# Side-chain replacements in a minibinder against glutaredoxin

The starting design was a 64-residue minibinder that rested its first and third helices on a mostly helical surface of a glutaredoxin from Pancrustacea. Every structure and binding outcome described here was computed, not measured.

Target sequence: MVNNNKVVVFMKGVPEQPRCGFSNAVVQILRMHGVQYEAHDVLSDESLRQGIKDFSNWPTIPQVFINGEFVGGCDIMLQMHQSGDLIEELEKVGIKSALLLAKEKEDAEKKS

Starting design: SEAERNEEFETKALVIIERGLEEEDHPGAIRMLERERSRLKREVPEGNEEAVRFFNRFIRFLAQ

In silico complex, binder last:
């Protein structure tokens, strides 16, 4: 679906078999949030690998883009996850994090 | 809650793995992951299966 993947990840390997520990960590963060994303394996396409580094002006993989804007790699994604900023960034593009939904469900159950 | 407790442990695993990768100390990271996995099983004795698998995936990845 053309516009369902507002989150795009350039990684080493594929989500089912990451080839780099940092790429693996990014995949797991997104999994915790229940985010649908488009993944591109830069090891399978050298022109893609060099092109994304040139486009983002960032020298390392993984690279995460949200709504076409470069967000960061593994360290930034982890920082945003810990601070709660990732939930907010996802909401800006219409994505409700699974972690937010789980907390809302628990709060509603405590109330009753 | 149990969900919050599991999330806290999974986040600790992410911190351990990121630092272990940066420091290139896979054996140290594995030992820390194993210790936290034991704490998870003790502190969240029910409903921890997904979080335990989370830890095991990183341990397995670092061990190869």
């Amino acid at each position: 679906m053309v516009n369902n993947n507002k989150v795009v990840v350039f990684m080493k390997g594929v989500p089912e078999q990451p080839r780099c520990g940092f790429s693996n960590a990014v995949v797991q963060i997104l999994r915790m949030h229940g985010v649908q994303y488009e993944a591109h394996d830069v090891l399978s396409d050298e022109s893609l690998r060099q092109g994304i580094k040139d486009f983002s002006n960032w020298p390392t993989i993984p690279q995460v883009f949200i709504n076409g804007e470069f967000v960061g790699g593994c360290d930034i994604m982890l920082q945003m996850h810990q601070s709660g900023d990732l939930i907010e960034e996802l909401e800006k593009v219409g994505i409700k994090s699974a972690l937010l939904l789980a907390k809302e469900k628990e709060d509603a159950e405590k109330k009753s | 809650s149990e969900a919050e407790r599991n999330e806290e442990f999974e986040t600790k695993a992410l911190v351990i793995i990121e630092r272990g990768l940066e420091e290139e100390d896979h054996p140290g990271a594995i030992r820390m992951l194993e210790r936290e996995r034991s704490r998870l099983k003790r502190e969240v004795p029910e409903g921890n299966e997904e979080a335990v698998r989370f830890f095991n995936r990183f341990i397995r990845f670092l061990a190869q």

On binder helix 1, Leu14 lay against target Ala25, Ile29 and Leu78, Leu21 covered target Gly21 and Phe22, and Thr11 hydrogen-bonded to target His81. On helix 3, Phe54, Phe58 and Phe61 lined the target from Met32 back to Cys20. Binder Glu4 and Arg57 sat near like charges, target Glu106 and Arg31 respectively.

## 1. R57D

What R57D did to predicted binding was leave it about as it was. The aspartate on helix 3 formed a salt bridge with target Arg31, where the arginine had brought two positive charges together. The cost of partly desolvating the pair may have offset the attraction. The starting design remained the running best.

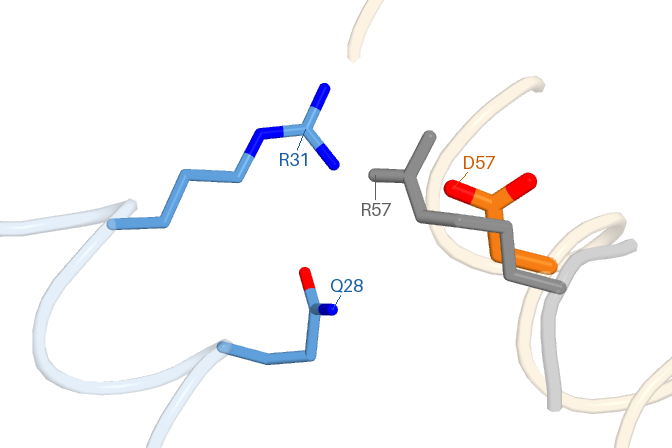
R57D beside target Gln28 and Arg31, with the old side chain gray, the new one orange and target residues blue. The close-ups each come from a single predicted structure, whose polar contacts are dashed; the text counts only contacts that most of the models share.

## 2. L21Y/F58Q

The L21Y/F58Q variant was predicted to bind about as tightly as the running best. Binder Tyr21 kept the leucine's contacts and also reached target Cys20. Binder Gln58 traded aromatic packing against target Asn24, Ala25 and Gln28 for a hydrogen bond to Asn24, and several helix 1 contacts shifted. Gains and losses may have balanced, and neither replacement was kept.

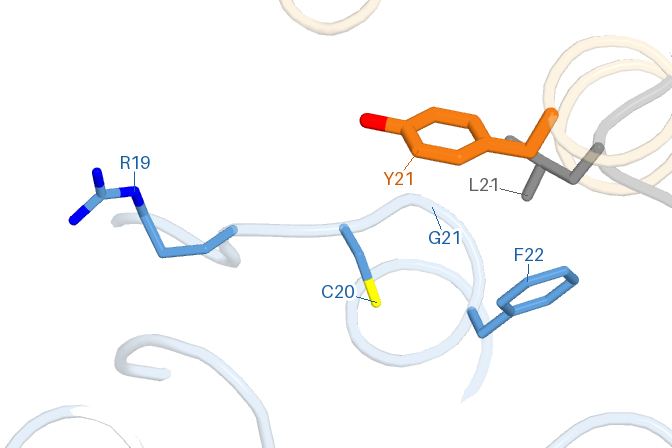
L21Y with target Arg19, Cys20, Gly21 and Phe22.

## 3. R57Y/F58T

With R57Y/F58T in place, modelled binding was weaker than for the running best. The pair removed a positive charge near target Arg31 and the ring that had covered target Asn24, Ala25 and Gln28. Threonine may have been too small to fill that space, but the variant could not be placed reliably, so its contacts were unknown. It was set aside.

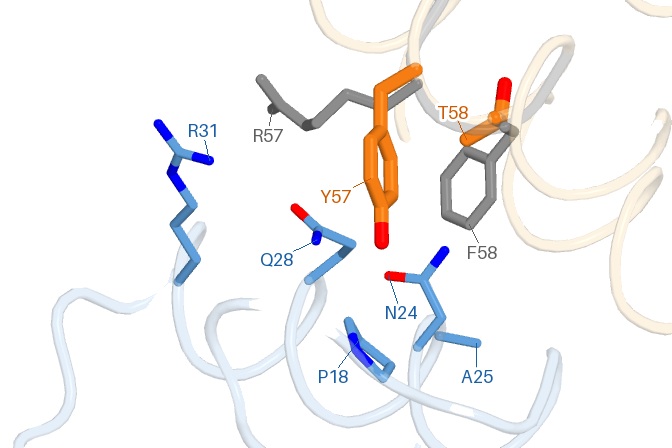
R57Y/F58T laid onto the earlier design's pose, with target Asn24, Ala25, Gln28 and Arg31.

## 4. L14V/F61V

Binding was computed for L14V/F61V, which hurt it. Binder Leu14 had rested on target Ala25, Ile29 and Leu78, and binder Phe61 on target Cys20 and Gly21. Valine offers less nonpolar surface at both sites and favors helices less, but without a dependable pose these explanations stayed tentative. The starting design was retained.

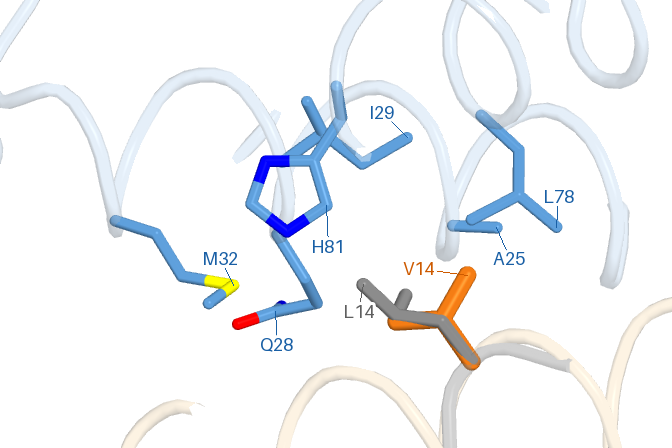
L14V laid onto the earlier design's pose, with target Ala25, Ile29 and Leu78.

## 5. E7A

Following E7A, the complex showed improved predicted binding. The glutamate on helix 1 had lain against target Leu99, whereas the alanine only grazed target Met32. Elsewhere, binder Glu50 gained a salt bridge with target Arg31. Removing a charge from nonpolar surroundings probably helped, as may alanine's preference for helices. This design became the running best.

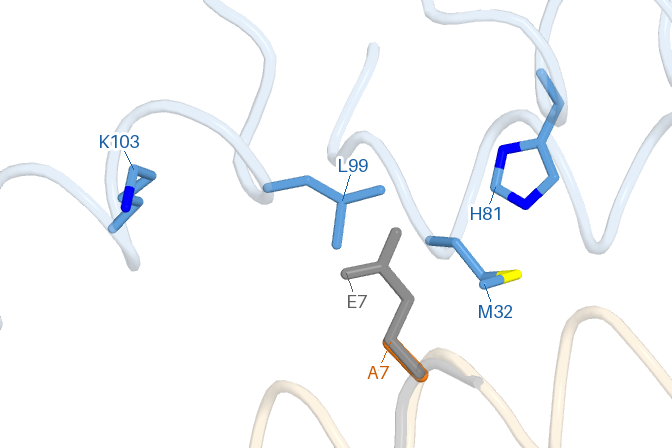
E7A with target Met32, His81, Leu99 and Lys103.

## 6. E18M

E18M left expected binding essentially as it was. Binder Glu18 had touched target Leu78, and the methionine extended to target Phe22, Cys74 and Asp75 as well, while binder Phe54 lost contact with target Met32. The wider reach brought no evident advantage, and the replacement was not carried forward.

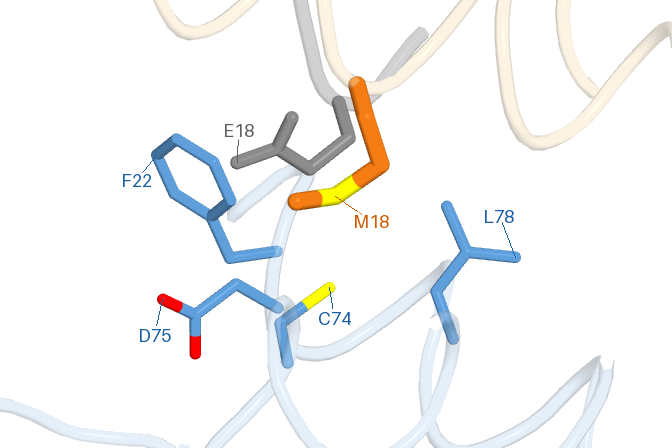
E18M with target Phe22, Cys74, Asp75 and Leu78.

## 7. A7F

The A7F variant was predicted to bind far less tightly than the running best. The ring pressed against target Met32 and Leu99, where alanine had made almost no contact. Since alanine outperformed both glutamate and phenylalanine, a bulky side chain here probably kept helix 1 from settling against the target. Binder Ala7 stayed.

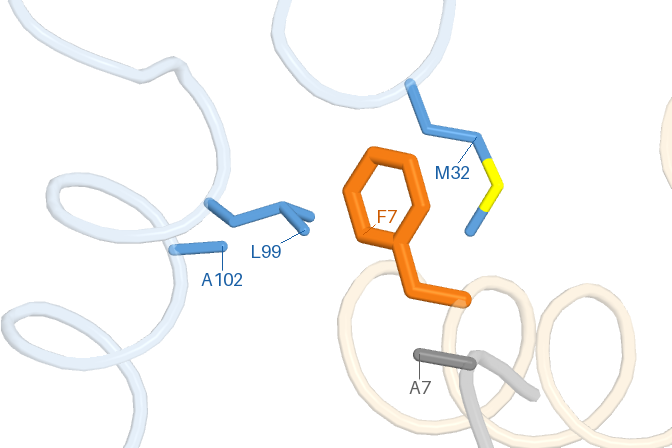
A7F with target Met32, Leu99 and Ala102.

## 8. L14V/F58Q

With L14V/F58Q in place, computed binding was weaker than for the running best. Binder Val14 still met target Ile29 and Leu78 but no longer Ala25, and binder Gln58 again exchanged ring packing for a hydrogen bond to target Asn24. Binder Phe54, Arg57 and Phe61 also lost contacts. Both designs containing L14V had fared worse, suggesting that leucine's reach mattered, although neither isolated it. The pair was dropped.

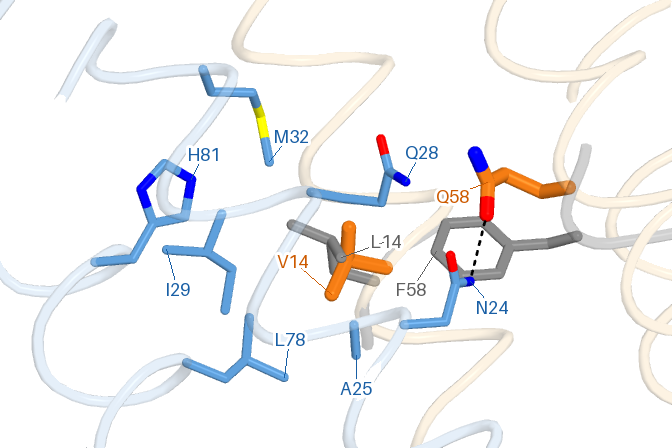
L14V/F58Q with target Asn24, Ala25, Gln28, Ile29 and Leu78.

## 9. I17F

Binding was modelled for I17F, which helped it. The isoleucine on helix 1 had scarcely reached target Ala25, whereas the phenylalanine spread over target Gly21, Asn24 and Ala25. Binder Phe58 gave up its contacts with the latter two. Glycine and alanine leave a helix surface shallow and open, which plausibly suited a flat ring. I17F joined E7A in the running best.

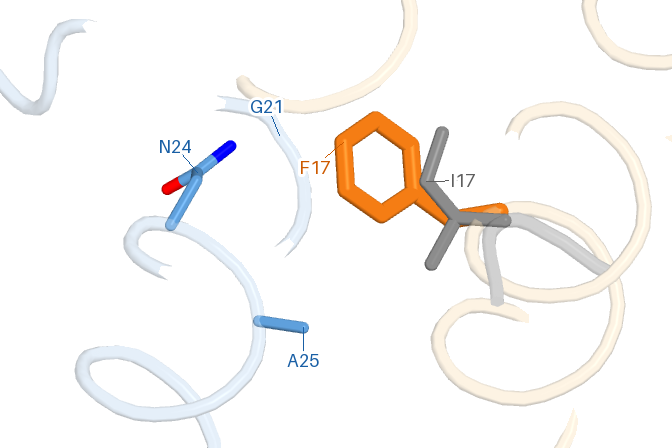
I17F with target Gly21, Asn24 and Ala25.

## 10. F61Y

Following F61Y, the complex showed severely impaired predicted binding. Binder Phe61 had contacted target Arg19, Cys20, Gly21 and Asn24, where a loop enters a helix. Tyrosine hydrogen-bonded to the backbone of target Gly21 but packed against that residue alone. Accommodating the hydroxyl apparently cost more in packing than the bond returned, and phenylalanine was kept.

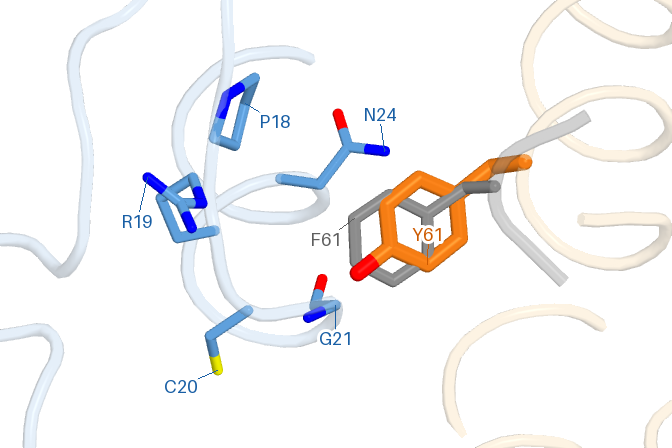
F61Y with target Arg19, Cys20, Gly21 and Asn24.

## 11. F61L

What F61L did to computed binding was weaken it greatly. No trustworthy pose emerged to show what became of the contacts with target Arg19, Cys20, Gly21 and Asn24. Leucine is nonpolar but smaller and branched, so the result suggested that hydrophobicity alone was insufficient here. The running best was unchanged.

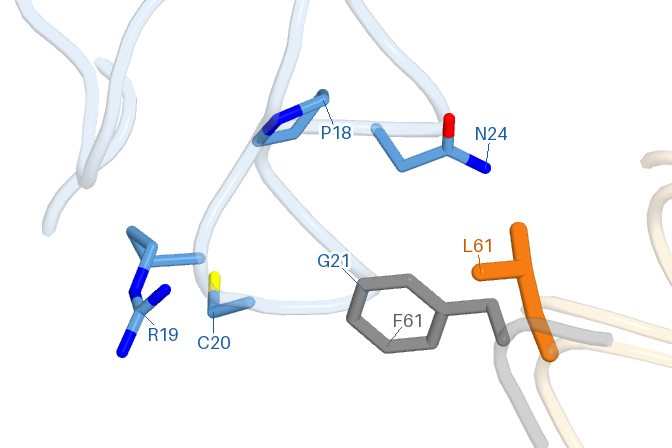
F61L with target Pro18, Arg19, Cys20, Gly21 and Asn24.

## 12. E4L/R57N

The E4L/R57N variant was predicted to bind more tightly than the running best. Binder Glu4 had formed a salt bridge with target Lys103 but lay close to target Glu106; leucine packed against both and against target Ala102. Binder Arg57 had hydrogen-bonded to target Gln28 while near target Arg31; asparagine bonded to target Asn24 instead. Binder Val15 also came to rest on target Leu78.

Each replacement removed a like-charge pairing, which may explain the gain, although relieving the one at position 57 with R57D had not helped earlier. Their contributions could not be separated, and both were carried forward.

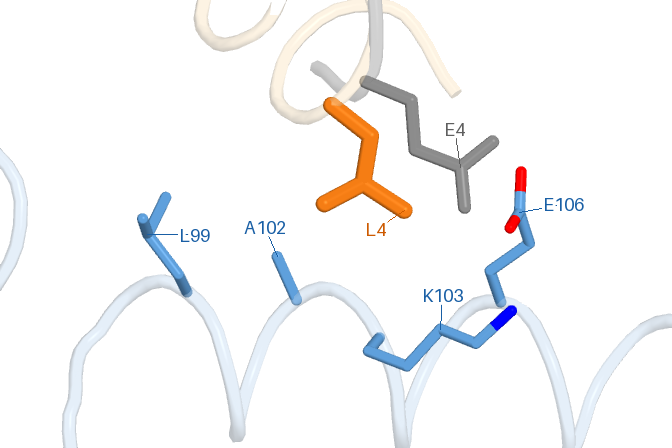
E4L with target Leu99, Ala102, Lys103 and Glu106.

## 13. F54W

With F54W in place, expected binding was weaker than for the running best. Tryptophan met target Gln28 and Met32 just as phenylalanine had, while binder Phe61 lost touch with target Pro18. The larger ring may have fitted less easily, but the contacts did not clearly explain the result. The replacement was not kept.

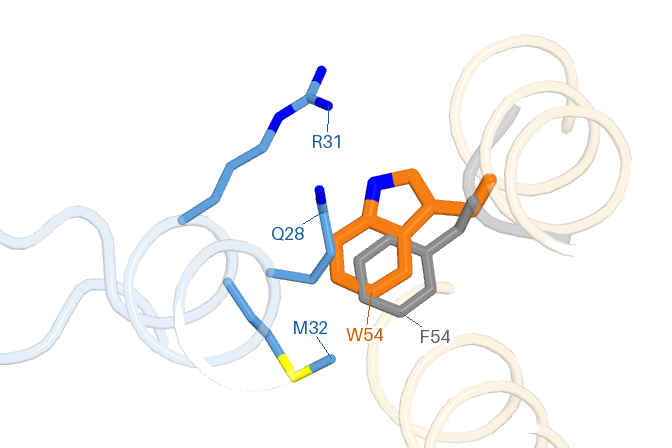
F54W with target Gln28, Arg31 and Met32.

## 14. F61H

Binding was computed for F61H, which hurt it badly. Histidine preserved the contacts with target Cys20, Gly21 and Asn24 and lost only Pro18, a small change for so large an effect. Its smaller, polar ring was probably more costly to bury against this surface. Binder Phe61 remained.

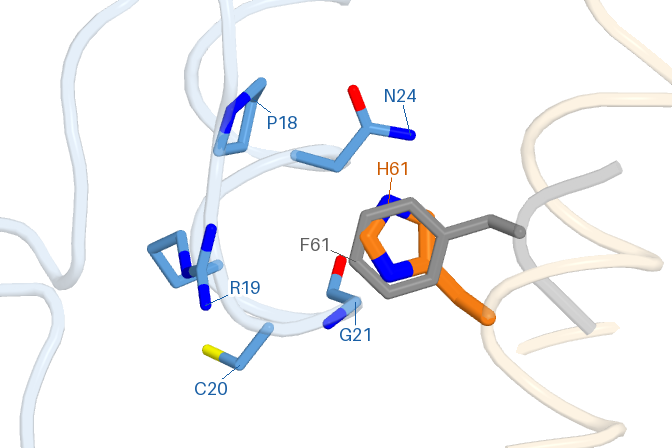
F61H with target Pro18, Cys20, Gly21 and Asn24.

## 15. L21M

Following L21M, the complex showed much poorer modelled binding. Leucine had covered target Gly21 and Phe22, whereas methionine touched only Phe22. Binder Val15 and Phe17 lost target Leu78 and Ala25 respectively, although binder Phe58 regained target Asn24 and Ala25. The slender, flexible side chain may have seated helix 1 less firmly, and leucine was retained.

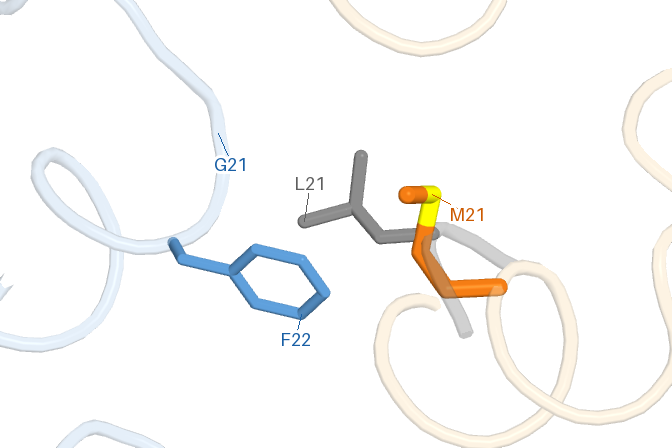
L21M with target Gly21 and Phe22.

## 16. E18V/F54M

What E18V/F54M did to predicted binding was strengthen it. Binder Val18 kept the glutamate's contact with target Leu78 and added Cys74, while binder Met54 took over the ring's contacts with target Gln28 and Met32. A compact nonpolar residue at position 18, an adaptable one at 54, or both may have improved the fit; neither replacement was tried alone. Both were kept.

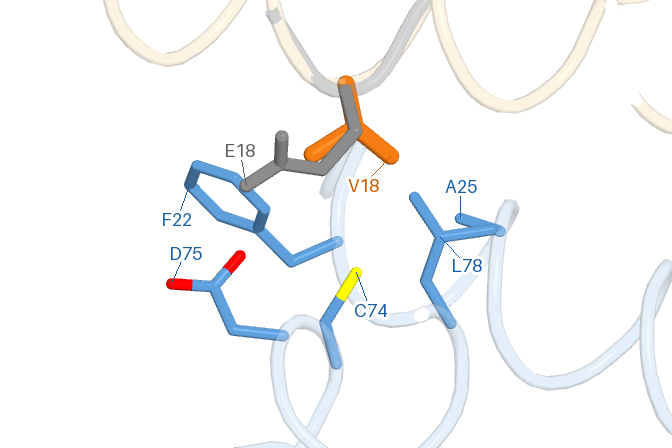
E18V with target Phe22, Cys74, Asp75 and Leu78.

## The final design and what the target favored

The best design overall carried E4L/E7A/I17F/E18V/F54M/R57N. It was predicted to bind far better than the start, and its interface was modelled with confidence.

Final sequence: SEALRNAEFETKALVIFVRGLEEEDHPGAIRMLERERSRLKREVPEGNEEAVRMFNNFIRFLAQ

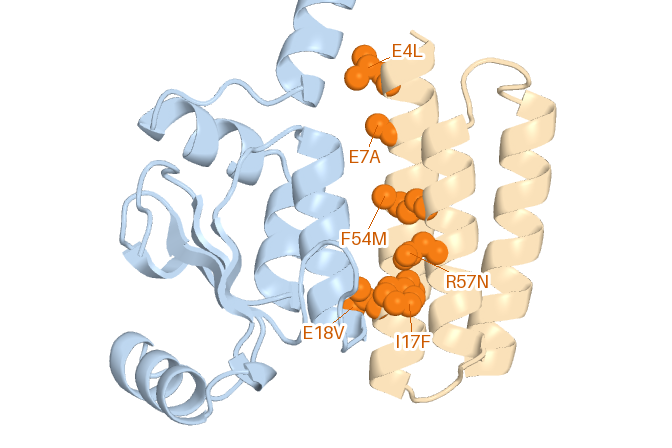
The final complex, with the target pale blue, the binder pale orange and side chains that differ from the start as orange spheres.

The predictions favored a largely nonpolar face on binder helix 1, with Leu14, Phe17 and Leu21 covering target Gly21, Phe22, Ala25, Ile29 and Leu78. The clearest single gains came from a small residue at binder position 7 and an aromatic ring at 17. On helix 3, they favored phenylalanine at 61, against target Cys20, Gly21 and Asn24. Binder Leu4 with Asn57, and Val18 with Met54, were supported only as pairs. Around this core, binder Thr11 and Asn57 hydrogen-bonded to target His81 and Asn24, and binder Glu10 and Glu50 paired with target Arg31.

In the binder, the predictions disfavored bulk at position 7, methionine at 21, tryptophan at 54, tyrosine, leucine or histidine at 61, and possibly a shorter side chain at 14. They rewarded nonpolar side chains matched in size and shape to the target surface, whereas an added salt bridge, hydrogen bond or wider contact did not by itself ensure a gain.